Student: How does a small protein grip a surface where greasy methionines and leucines lie among charged side chains? That is the problem at this site on TusD, a subunit of the TusBCD sulfur relay complex in Gammaproteobacteria.

The target sequence is: MKFNLLINPIHSWQDSNDHALILVQSMINHGHQINAVFFYGESSQIAAKPDFQISWKKLIQQQTFDLLICRTMIEYHEIKPQLEPEFKIVGMGHLTLAMEQSDRTVELV

The starting 88-residue minibinder is: MRVSKDEVVIDFVDEYLGKTHTLVVMVSPDDPKLIRIIALDDKGEIDHEKDLNKKSAIKYLKLFQKLAPLLDPEYVKEAIKFIEEKLN

Tutor: It has to cover the nonpolar patches while giving polar groups partners or access to water. The binder's strands and loops meet the target helix bearing R71 to Y76, and both its sheet and its first helix meet the target stretch from G91 to E100. All structures and outcomes here are computed, not measured.

Student: Take Y16W, H48A and K66Y. Binder Y16 rests on target T72, M73 and Y76, H48 hydrogen-bonds to the target's G93 backbone, and K66 has no steady partner.

Tutor: This variant ranks higher and becomes the parent. W16 keeps those contacts and adds target Y40, A48 still touches G93, and Y66 hydrogen-bonds to target E107. The broader ring and new bond may outweigh the lost histidine bond, though no edit is isolated.

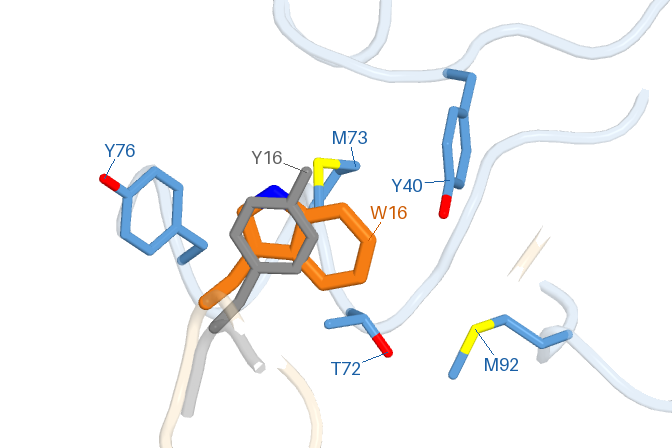
Y16W is shown with target Y40, T72, M73, Y76 and M92, the old side chain in gray, the new in orange and target residues in blue. Each close-up shows one of several predicted models, with close polar atoms joined by dashes; the text goes by what most predictions agree on, which may be fewer bonds.

Student: What about L52F and L67M? Binder L52 grazes target E100, while L67, on the helix, lies against target L95, T96 and M99.

Tutor: The pair is predicted to boost binding and is carried forward. F52 covers target L97 and E100, whereas M67 keeps only M99. The ring's added coverage is the likelier cause.

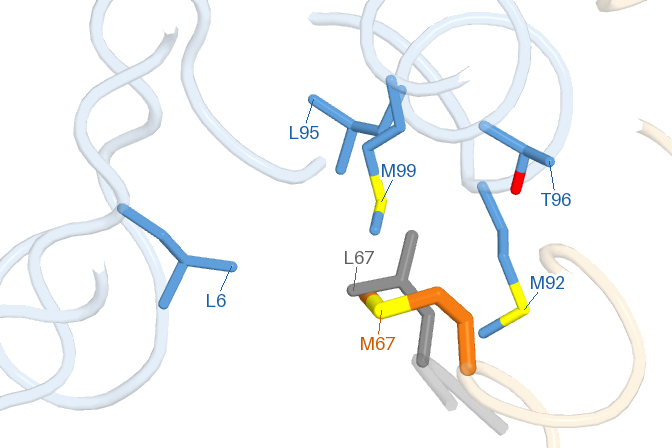
L67M is shown with target L6, M92, L95, T96 and M99.

Student: And D14E, K19P and D42N? Binder D14 brushes target T72, K19 forms a salt bridge with target E75, and D42 sits near that same negative charge.

Tutor: A large predicted loss, so the parent stays. E14 hydrogen-bonds to target Y40 and T72, but the K19 bridge disappears and binder W16 loses most of its contacts. Proline lacks a backbone NH and may distort its strand.

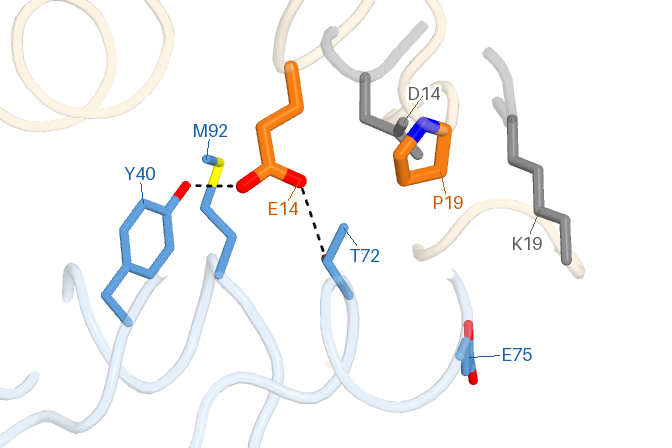
D14E and K19P are shown with target Y40, T72, E75 and M92.

Student: On the helix, try K59E, Y60H and F64L. K59 bonds to the target's E100 backbone. Y60 bonds to the target's G93 backbone and lies on T96, L97 and E100, while F64 covers M92, G93 and T96.

Tutor: That ranks far lower, and the prediction cannot place the binder reliably. Shrinking two aromatic residues while putting an acid beside target E100 could undermine the whole helix face.

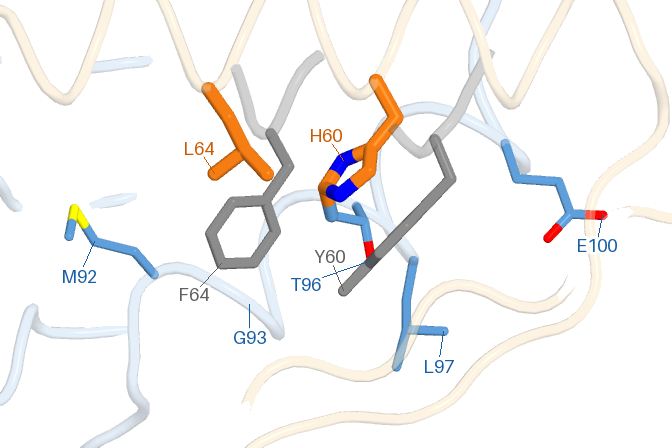
Y60H and F64L are shown with target M92, G93, T96, L97 and E100.

Student: How do L17M, A39M and K50S fare? Binder L17 sits against target T72, E75 and Y76, A39 skims target G93, and K50 leans on target L97.

Tutor: They are predicted to diminish binding. M39 gains target M92, but M17 leaves T72 and S50 hardly reaches L97. Binder D47 also loses its bond to the target's H94 backbone, so the extra bulk at 39 may disturb its neighbours.

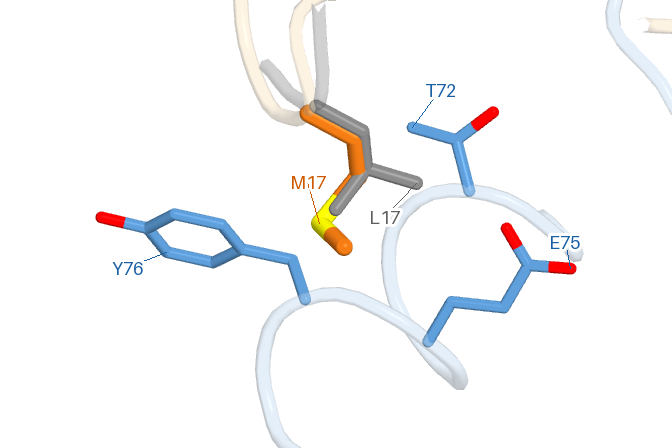
L17M is shown with target T72, E75 and Y76.

Student: Consider W16D and S56A. Binder W16 bonds to target Y40 and covers T72, M73 and Y76, and S56 bonds to target E100.

Tutor: The predicted loss is large. D16 keeps the Y40 bond but gives up Y76, and A56 has no hydroxyl for E100. A small charged group probably suits this patch poorly, although the missing serine bond may contribute.

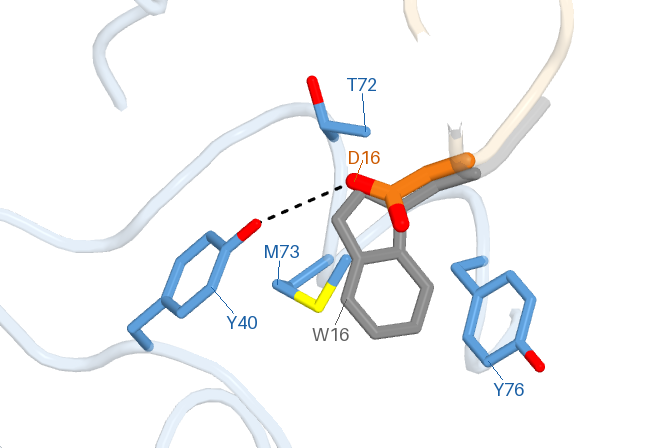
W16D is shown with target Y40, T72, M73 and Y76.

Student: Suppose we take K19H, K59N and Y60A. K19 pairs with target E75, K59 holds target E100, and Y60 stretches from target G93 to E100.

Tutor: The variant ranks far below the parent. H19 and N59 scarcely reach their glutamates, and A60 retains only E100. Shorter side chains seem to cost both polar bonds and nonpolar coverage.

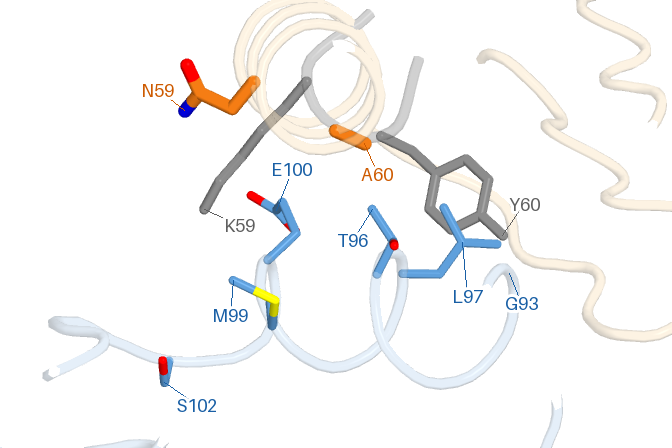
Y60A and K59N are shown with target G93, T96, L97, M99, E100 and S102.

Student: What happens with T20I, H21W and M67L? Binder T20 and H21, on a strand, have no steady target contact in this parent, and M67 touches target M99.

Tutor: This is a predicted gain, and it becomes the parent. W21 settles onto target G91 and M92, the restored L67 meets M92, L95 and M99, and binder D42 gains a salt bridge with target R71. I20 makes no steady contact. Fuller burial of M92 is a plausible reason.

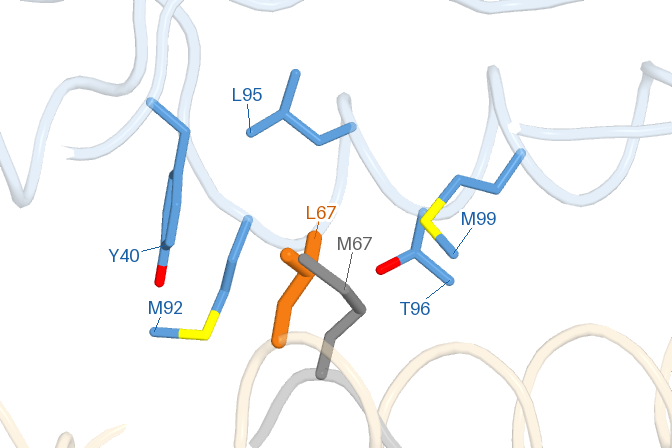
M67L is shown with target Y40, M92, L95, T96 and M99.

Student: Now F52K and Y66D. Binder F52 covers target L97 and E100, and Y66 lies on target M99 while bonding to E107.

Tutor: These are predicted to diminish binding sharply, and no dependable arrangement emerges. Two rings give way to charges, and D66 may repel E107. Lysine at 66 was compatible with binding in the starting model, so charge there is not necessarily the trouble.

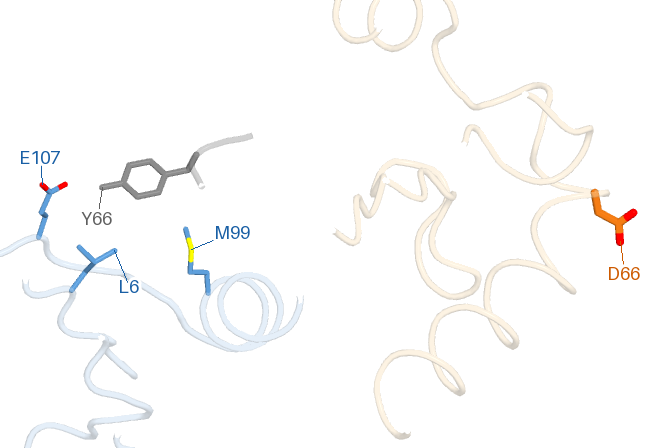
Y66D is shown with target L6, M99 and E107, the variant laid onto the parent's pose.

Student: And L17M with L67K? L17 touches target T72, E75 and Y76, and L67 touches target M92, L95 and M99.

Tutor: Together they rank much lower. M17 again leaves T72, and K67 keeps only M99. Methionine at 67 also kept only M99, yet belonged to a higher-ranking variant, so lysine's charge beside a greasy patch may matter more than the lost contacts.

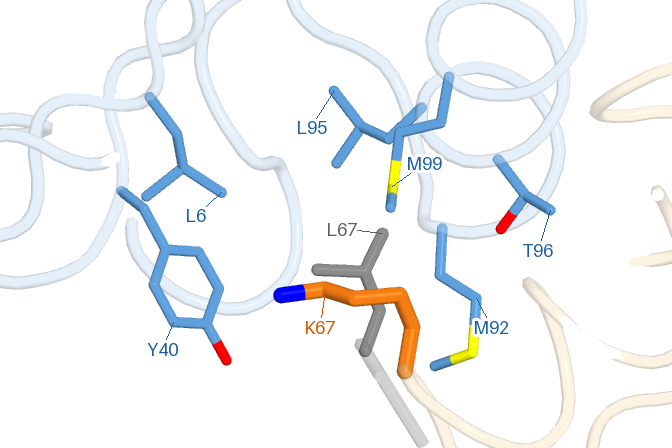
L67K is shown with target L6, Y40, M92, L95, T96 and M99.

Student: Try D42W, F52N and Y60F. D42 pairs with target R71, F52 covers target L97 and E100, and Y60 bonds to the target's G93 backbone.

Tutor: A large predicted loss follows, with the binder's placement uncertain. The edits remove a charge, a ring and a hydroxyl that each engaged the target, and any of them could be responsible.

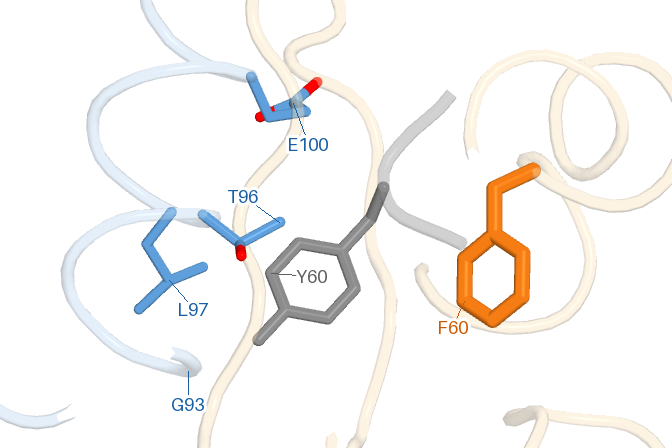
Y60F is shown with target G93, T96, L97 and E100, the variant laid onto the parent's pose.

Student: What of F12L, D41E and Y66L? Binder F12 rests on target M92, D41 forms a salt bridge with target R71, and Y66 meets target M99 and E107.

Tutor: The ranking falls far below the parent's. E41 keeps the bridge and adds a bond to the target's G91 backbone, but neither leucine holds a steady contact. Binder W16 also slips off target Y40, T72 and M73. Leucine apparently lacks the reach of these rings.

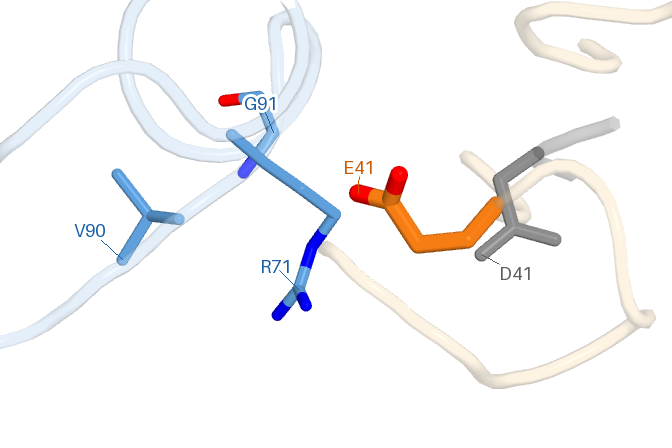
D41E is shown with target R71, V90 and G91.

Student: How about F12M and L17F? F12 touches target M92, and L17 touches target T72, E75 and Y76.

Tutor: That ranks lower. M12 loses M92, F17 keeps only Y76, and binder W16 sheds the same contacts as with F12L. Perhaps F12 helps position that loop, or a ring at 17 is too bulky.

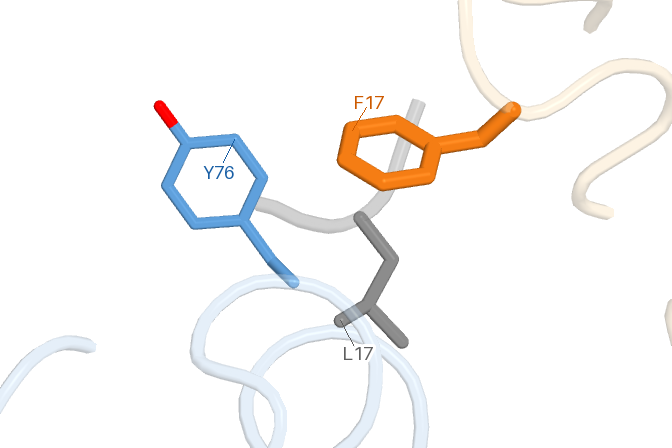
L17F is shown with target Y76, the parent laid onto the variant's pose.

Student: Take D42F, L63A and F64A. D42 pairs with target R71, L63 lies on target M99 and E100, and F64 covers target M92, G93 and T96.

Tutor: They are predicted to diminish binding. A63 keeps only M99 and A64 just grazes T96, probably leaving the helix face underfilled. F42 cannot pair with R71, but binder D47 picks up a bridge to it, which may soften the loss.

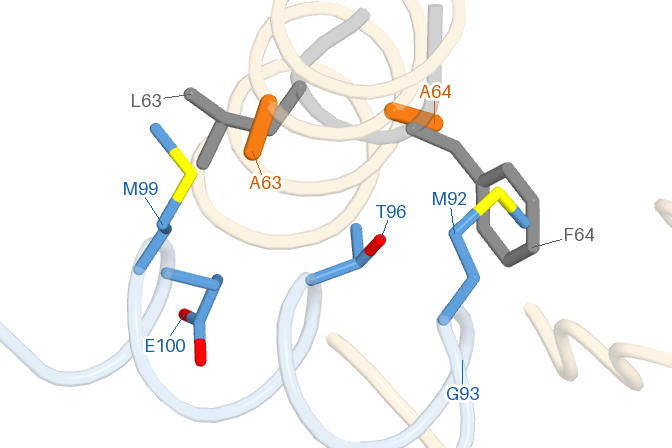
L63A and F64A are shown with target M92, G93, T96, M99 and E100.

Student: What if L63A comes with L67Y? L63 meets target M99 and E100, and L67 meets target M92, L95 and M99.

Tutor: The result is a predicted loss. Y67 keeps leucine's partners and adds target L6, F38, Y40 and T96, while A63 is nearly out of reach and binder Y66 leaves M99. Wider contact at 67 may not make up for a gap one turn away.

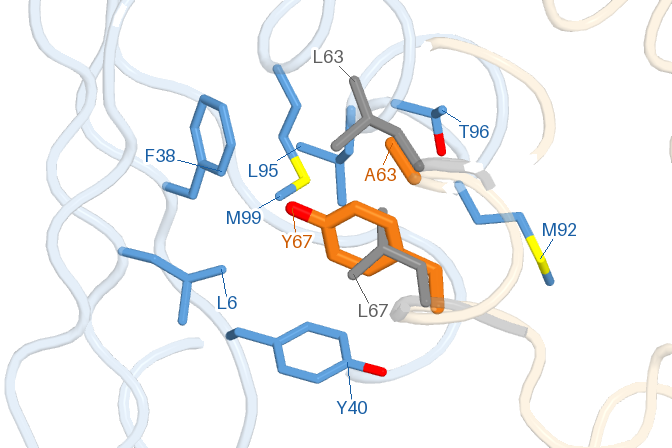
L67Y and L63A are shown with target L6, F38, Y40, M92, L95, T96 and M99.

Student: And F12D, D47S and L63E? F12 sits on target M92, D47 bonds to the target backbone at G91, G93 and H94, and L63 sits on target M99 and E100.

Tutor: This ranks far lower, with no trustworthy binding geometry. Acids replace two nonpolar contacts with methionines, and serine probably cannot reproduce the aspartate's network of backbone bonds.

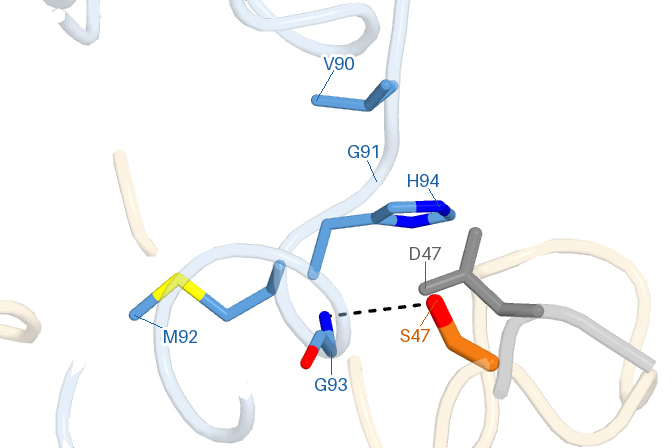
D47S is shown with target V90, G91, M92, G93 and H94.

Student: Consider D14L, L17E and Y60F. D14 brushes target T72 and M92, L17 touches target T72, E75 and Y76, and Y60 bonds to target G93 while covering T96, L97 and E100.

Tutor: The predicted loss is large. L14 packs against T72 and M92, but E17 keeps only Y76, possibly repelled by E75. F60 holds T96 and L97 yet loses the G93 bond and E100. Every variant that changes Y60 ranks far lower, though always with other edits present.

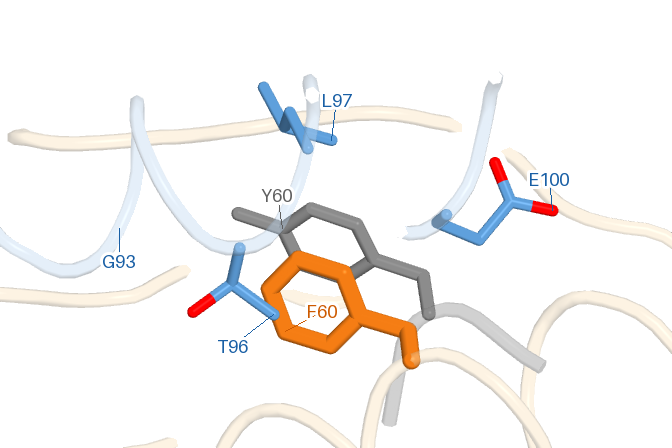
Y60F is shown with target G93, T96, L97 and E100.

Student: Which design ranks highest overall?

Tutor: The parent carrying Y16W, T20I, H21W, H48A, L52F and K66Y, with leucine restored at 67. It ranks far above the start, and its interface is predicted with confidence.

Its sequence is: MRVSKDEVVIDFVDEWLGKIWTLVVMVSPDDPKLIRIIALDDKGEIDAEKDFNKKSAIKYLKLFQYLAPLLDPEYVKEAIKFIEEKLN

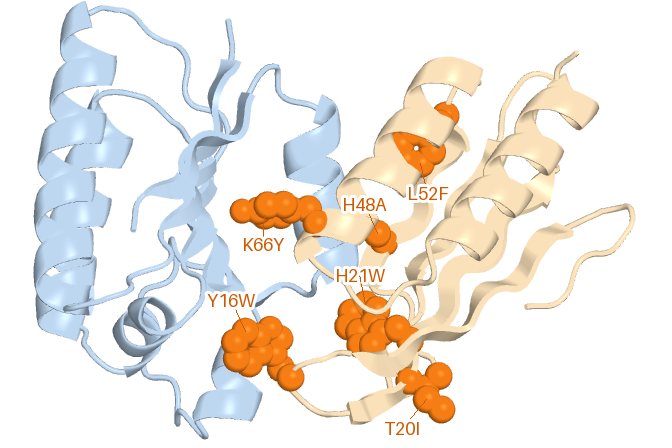
The whole final complex is shown, target pale blue and binder pale orange, with side chains that differ from the start as orange spheres.

Student: So what does this target want from a binder?

Tutor: The predictions favor broad nonpolar coverage, although grouped edits leave individual contributions uncertain. Binder F12, W21, F64 and L67 surround target M92, L63 and Y66 cover target M99, and F52 and Y60 cover target L97. In the binder's loop, a large ring at 16 and leucine at 17 suit the patch around target T72 and Y76.

They also favor well-placed polar partners: binder D47 and the Y60 hydroxyl for the target backbone around G93, acids at 41 and 42 for target R71, S56 and K59 for target E100, and the Y66 hydroxyl for target E107. Avoid shrinking the aromatic residues, putting charges at 12, 16, 17, 63 or 67, placing acids beside the target's glutamates without a partner, or putting proline into the strand at 19.